# Shaping a minibinder for a plant TSR2 homolog

Target, the pre-rRNA-processing protein TSR2 homolog from Pentapetalae (possibly a single domain): MEPINVEKSRHGCLEQGISAVLSRWNGLEMAVQNQWGGRDSTRKAQQLSADILSWFSQSKAPPYVEDLENLLHERMLLSFNTDIEDGSIEEISNLNLECGRTIDDCT

Starting minibinder, 69 residues: QYLNSSLGLAMIPMPDDPSVLREVIVLFAEVEAEEGEYVTLRLVYLEGDRGRIRLVEMPKEMAEYIRVQ

The site centres on an exposed target strand, T82 to I84, with acidic D83 within it and E85 and D86 just beyond. Nearby, target M30, W36 and L77 offer nonpolar surface. The binder's fourth strand pairs with the target strand through backbone hydrogen bonds from G51 and I53, while its second and third strands cover target M30 and W36.

All structures and outcomes here are predicted by a model; none comes from an experiment. Every mutation is in the binder, and each round is compared with the working design, the best one so far.

## Round 1

What follows from G51->P and R52->P?

Predicted binding is weaker, so the starting design stays. G51 had bonded to the backbone of target N81 and D83, and R52 had formed a salt bridge with D83. The variant cannot be placed reliably. Proline lacks an amide hydrogen and restricts the backbone, so disrupted strand pairing is a likely cause.

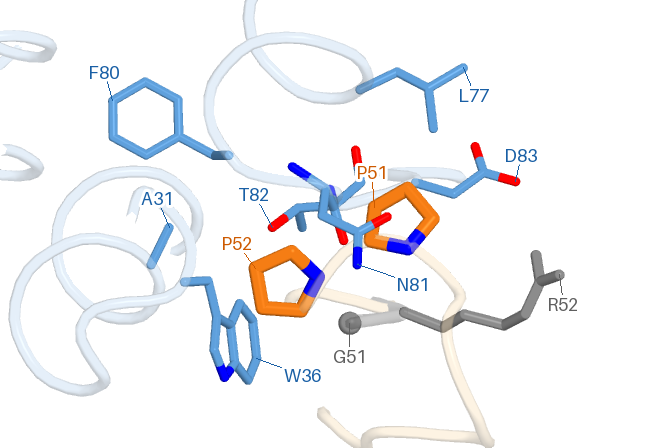
G51->P and R52->P laid onto the earlier pose near target N81, T82 and D83, with old side chains gray, new ones orange and target residues blue. Dashes in these pictures mark polar contacts in a single prediction; some don't hold up in repeat predictions, and the text doesn't count them.

## Round 2

How does the binder fare with L3->P and R52->K?

Predicted binding is much stronger, and both mutations carry forward. Loop position 3 has no lasting target contact before or after. K52 only grazes target D83, giving up arginine's salt bridge, while binder R54 gains a hydrogen bond to that residue's backbone. This rearrangement may help, but neither mutation can be credited alone.

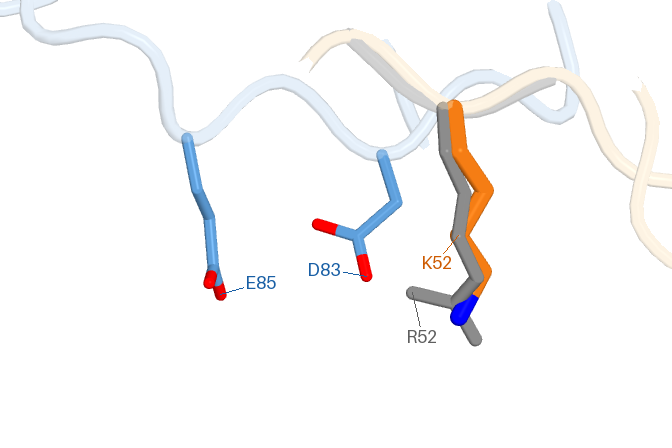
R52->K beside target D83 and E85.

## Round 3

What do F28->Y and R50->Y do together?

They make predicted binding much weaker and are dropped. Either ring at position 28, in the second strand, rests on target M30. In the fourth strand, Y50 lies against target L77 and N81 but lacks arginine's hydrogen bond to N81, and binder D49 loses its backbone bond to the same residue. These polar losses plausibly explain the decline.

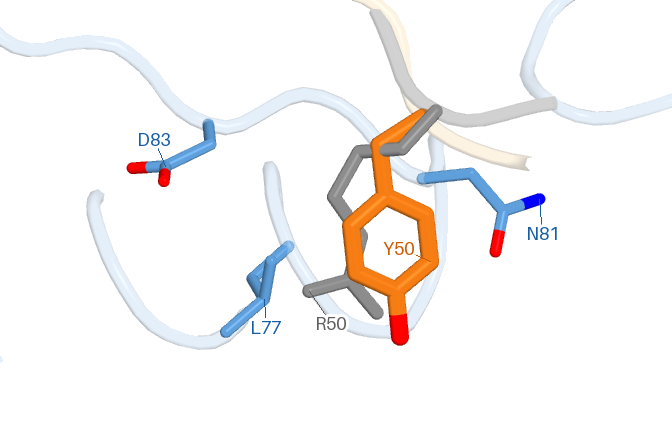
R50->Y with target L77, N81 and D83.

## Round 4

Where do F28->L and R54->E lead?

To weaker predicted binding, leaving the working design as it is. L28 still meets target M30. R54, in the fourth strand, had formed salt bridges with target D83 and E85; glutamate instead puts negative charge near E85. Binder I53 also loses contact with target T82. Repulsion is a reasonable suspect, although the lost ring may contribute.

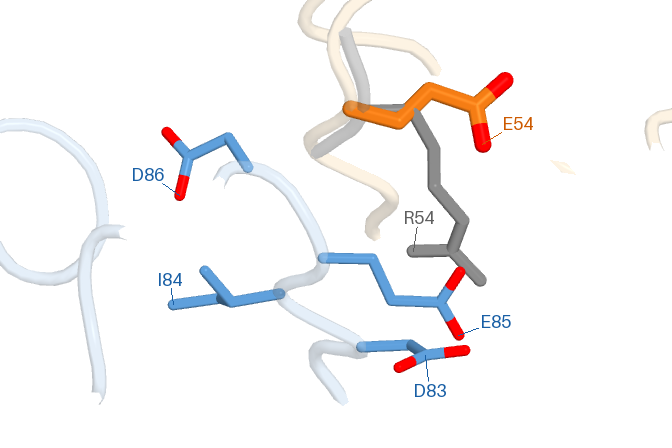
R54->E alongside target D83 to D86.

## Round 5

What is the effect of R50->I with I53->V?

Binding is predicted to be weaker, and neither is kept. I50 only skims target L77, N81 and D83, without the hydrogen bond to N81. V53 maintains strand pairing, but the shorter side chain no longer reaches target T82. Binder R54 also loses its bonds to target D83, so several losses could share responsibility.

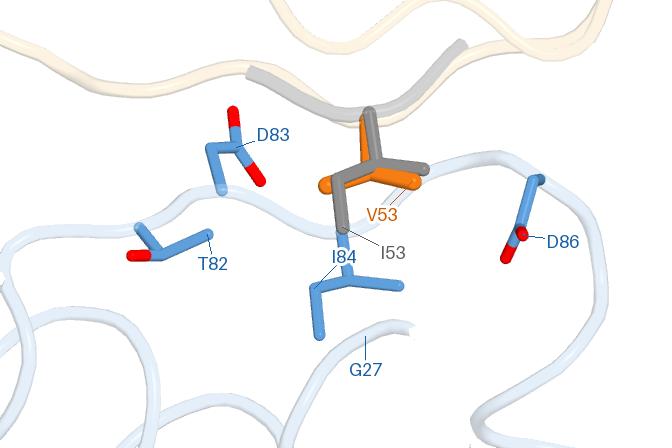
I53->V among target G27, T82, I84 and D86.

## Round 6

What happens with G51->I alone?

Predicted binding is stronger, and I51 joins the working design. The backbone bonds to target N81 and D83 remain, and the new side chain nestles against target W36 and T82. Isoleucine suits strands and supplies nonpolar surface that glycine lacks. This apparently outweighs losing binder L27's contact with target W36 and binder R54's bond to the target D83 backbone.

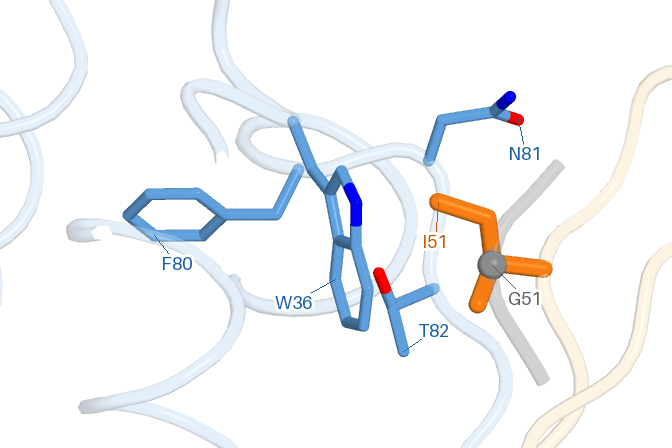
G51->I near target W36, F80, N81 and T82.

## Round 7

How do V44->I and R50->K compare with the working design?

Predicted binding is about the same, and the pair is set aside. In the third strand, I44 covers target M30 and W36 as valine did. K50 retains contact with target L77 and D83 but not the hydrogen bond to N81, suggesting that bond is dispensable here. Meanwhile, target D83 loses binder K52 and regains its backbone bond with binder R54.

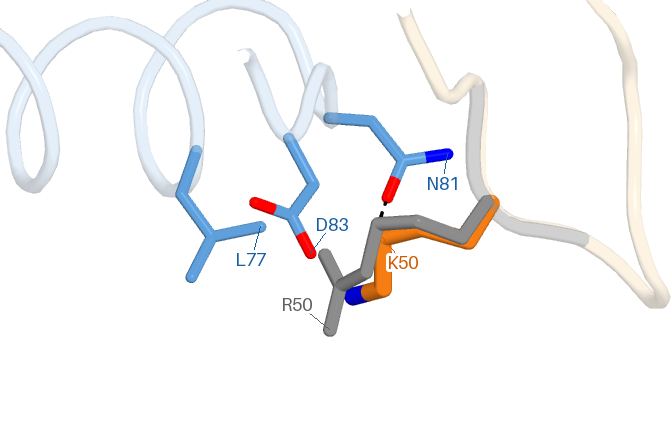
R50->K next to target L77, N81 and D83.

## Round 8

What comes of I25->E and E64->Q?

Stronger predicted binding results, so both are adopted. Neither position 25, in the second strand, nor 64, in the helix, touches the target consistently before or after. Binder R54 regains its bond to the target D83 backbone as K52 lets go. The same exchange brought no gain in round 7, so the contacts do not explain this result.

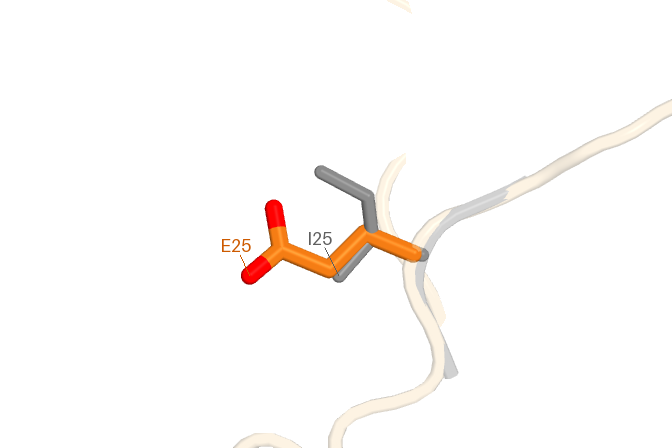
I25->E, with no target residue close enough to draw.

## Round 9

How does N4->T affect the design?

Predicted binding is essentially unchanged, and N4 stays. Both small polar side chains merely brush target N34 from a binder loop, consistent with a peripheral role.

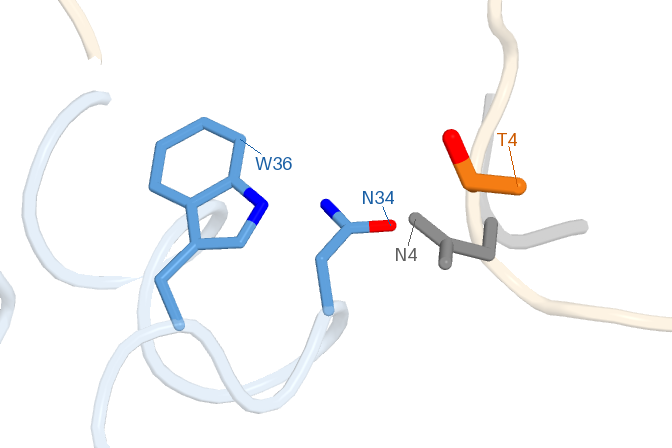
N4->T near target N34 and W36.

## Round 10

What about P3->I together with N4->E?

The pair leaves predicted binding about level and is not retained. P3 and N4 had each lightly touched target N34, whereas their replacements make no persistent contact. Those glancing contacts seem to contribute little.

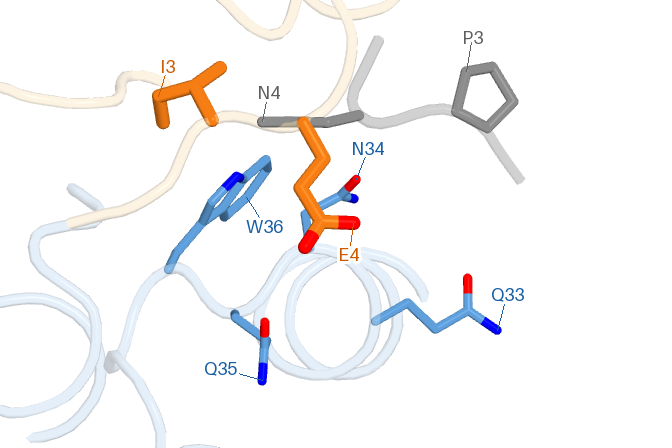
P3->I and N4->E near target Q33 to W36, with the old binder laid onto the new pose.

## Round 11

What results from V44->A and I51->P?

Predicted binding weakens, so both are discarded. A44 loses target M30 and scarcely reaches W36. P51 still meets target W36, but gives up contact with T82 and the backbone bond to N81, as fits a residue with no amide hydrogen. Binder R54 releases target D83, and binder E47 brings like charge near it. Thinner packing and interrupted pairing probably outweigh a new backbone bond between binder I53 and target D86.

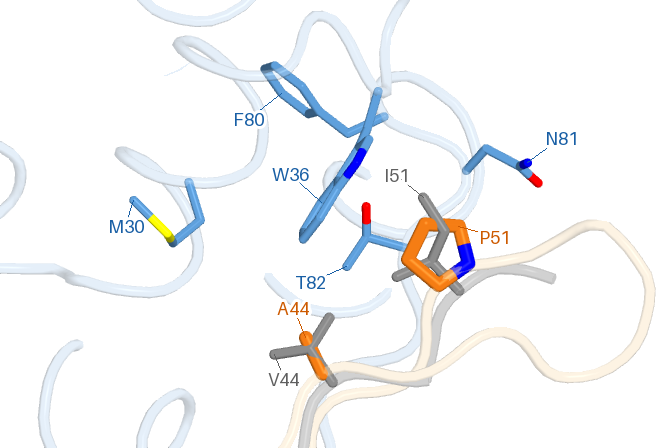
I51->P and V44->A with target M30, W36, N81 and T82.

## Round 12

How does the design respond to R42->M and R54->K?

Its predicted binding is weaker, and both arginines stay. In the third strand, M42 trades a salt bridge with target D86 for contact with target M30. K54 pairs with target E85 but no longer with D83, which binder K52 picks up. Arginine's broad charged group may span these acids better, though the loss at position 42 could matter as much.

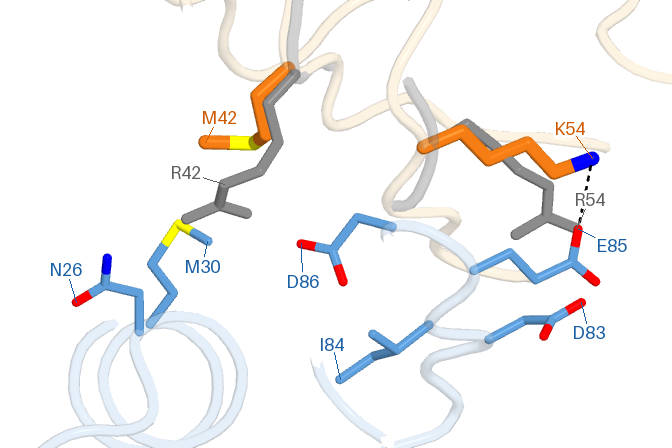
R54->K and R42->M with target M30, D83, E85 and D86.

## Round 13

What does combining F28->L with R50->K produce?

Weaker predicted binding; the working design stands. L28 touches target W36 as well as M30, while K50 loses target N81. Binder K52 replaces R54 at target D83, and binder E30 gains a hydrogen bond to target N26. Since K50 was tolerated in round 7, suspicion falls on L28, but the differing backgrounds leave this uncertain.

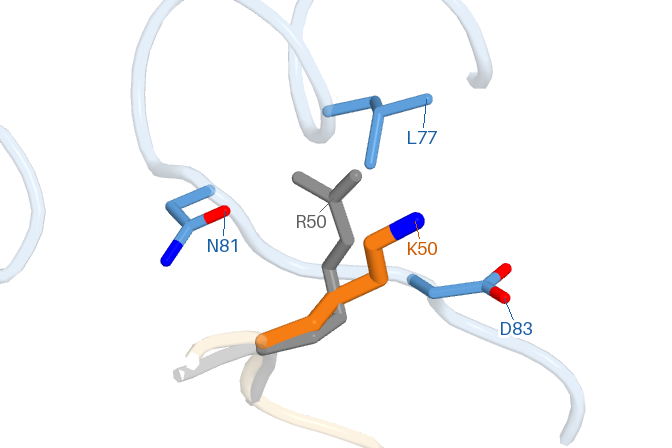
R50->K beside target L77, N81 and D83.

## Round 14

What follows from R42->L and I53->G?

Predicted binding is much weaker, and the pair is rejected. R42 had formed a salt bridge with target D86, and I53 had sat against target T82, I84 and D86 while pairing with the target backbone. No dependable bound arrangement emerges for the variant. Removing a charge while stripping and loosening a central strand residue plausibly undermines the interface.

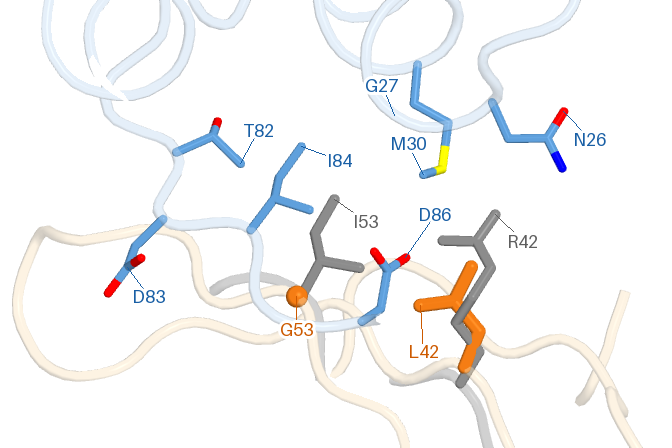
I53->G and R42->L with target M30, T82, I84 and D86.

## Round 15

What does F28->Y do by itself?

Predicted binding hardly moves, and F28 remains. Tyrosine preserves the ring's contact with target M30, and binder N4 settles against target N34. The added hydroxyl appears tolerated, pointing to R50->Y as the likelier problem in round 3, although the working design has since changed.

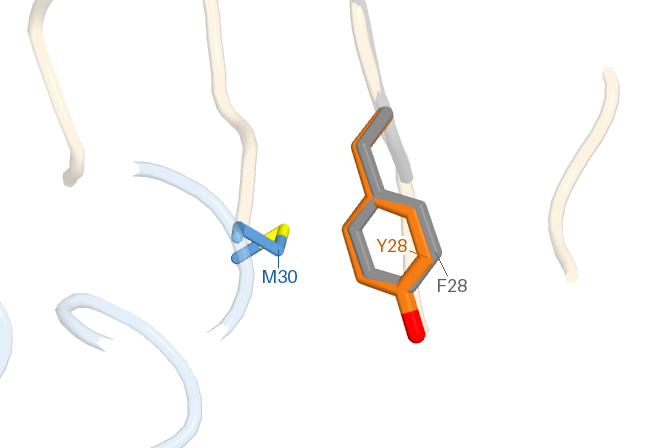
F28->Y beside target M30.

## Round 16

How do I51->V and L55->N fare?

They give similar predicted binding and are not carried forward. V51 keeps isoleucine's backbone bonds and its contacts with target W36 and T82, so a smaller branched side chain seems sufficient. Farther along the strand, N55 stays against target D86 and adds a hydrogen bond to its backbone, with no evident net benefit.

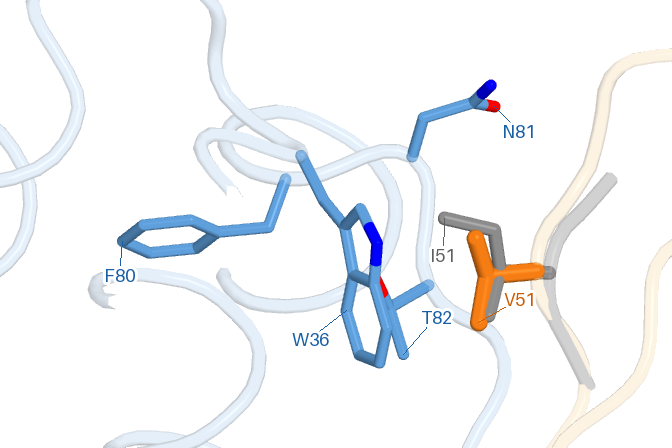
I51->V near target W36, F80, N81 and T82.

## Round 17

What is the outcome of F28->M with R54->I?

Binding is predicted to be weaker, so neither is adopted. M28 contacts target M30 and W36. I54 only grazes target E85 and D86 and cannot form arginine's salt bridges. Binder K52 takes over pairing with target D83 and E85, yet this apparently fails to offset losing the arginine, the ring, or both.

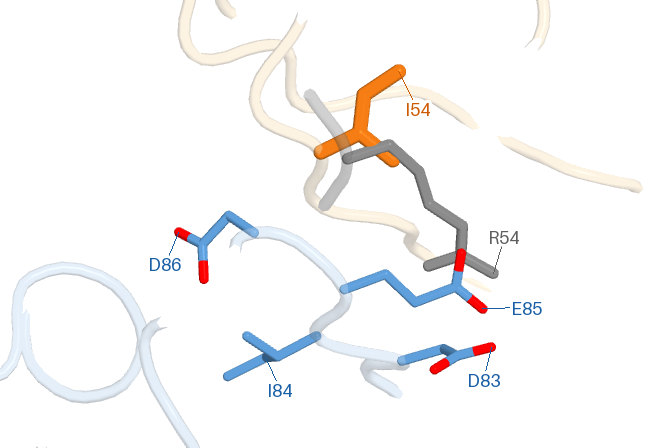
R54->I alongside target D83 to D86.

## Round 18

What happens with V26->I and V68->I?

Predicted binding stays about the same, and both valines remain. Position 26, in the second strand, and position 68, in a loop, make no sustained target contact with either side chain, which fits the neutral result.

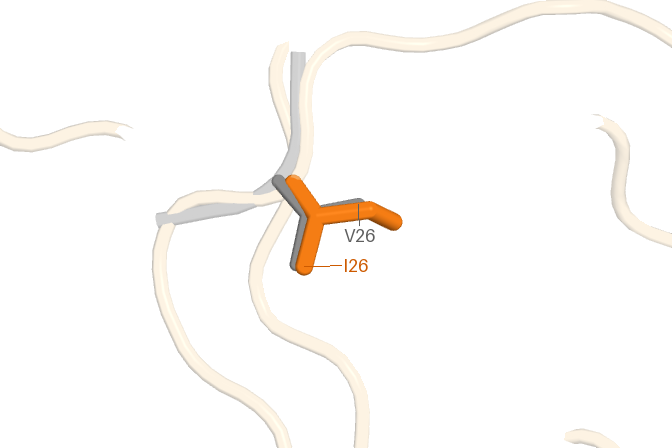
V26->I, with no target residue near enough to show.

## The resulting design

The best design is the one from round 8, carrying L3->P, I25->E, G51->I, R52->K and E64->Q. Its predicted binding is much stronger than that of the starting design, and its interface is modelled with confidence.

Final sequence: QYPNSSLGLAMIPMPDDPSVLREVEVLFAEVEAEEGEYVTLRLVYLEGDRIKIRLVEMPKEMAQYIRVQ

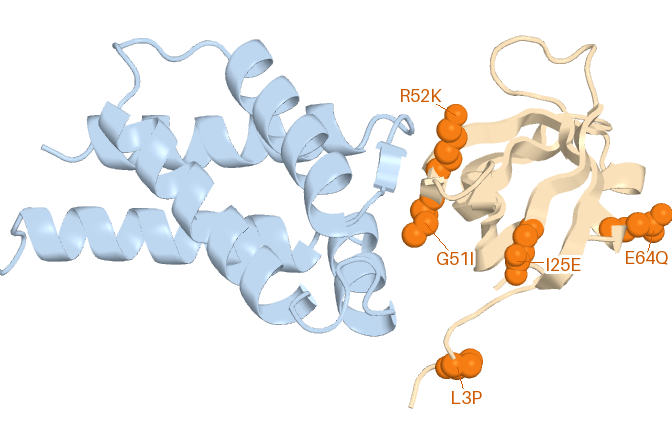
The whole final complex, with the target pale blue, the binder pale orange and side chains that differ from the start as orange spheres.

## What this target wants from a binder

The predictions favor a binder strand that pairs with the backbone of target N81, D83 and E85 through positions 51 and 53. Both suit branched nonpolar side chains: isoleucine or valine at 51 against target W36 and T82, and isoleucine at 53 against target T82, I84 and D86. Beside them, the favored cover for target M30 and W36 is an aromatic ring at binder position 28 with valine or isoleucine at 44.

Around this core, the predictions favor positive charge: binder R54 for target D83 and E85, binder R42 for target D86, and arginine, or possibly lysine, at binder position 50 near target L77 and N81. Binder positions 3, 4, 26, 55 and 68 appear more permissive.

The changes to avoid are proline in the pairing strand, glycine at 53, alanine at 44, tyrosine or isoleucine at 50, and replacement of the arginines at 42 and 54, particularly with a charge that repels the target's acids. These come from paired mutations, so each one's share in the weaker predicted binding remains an inference.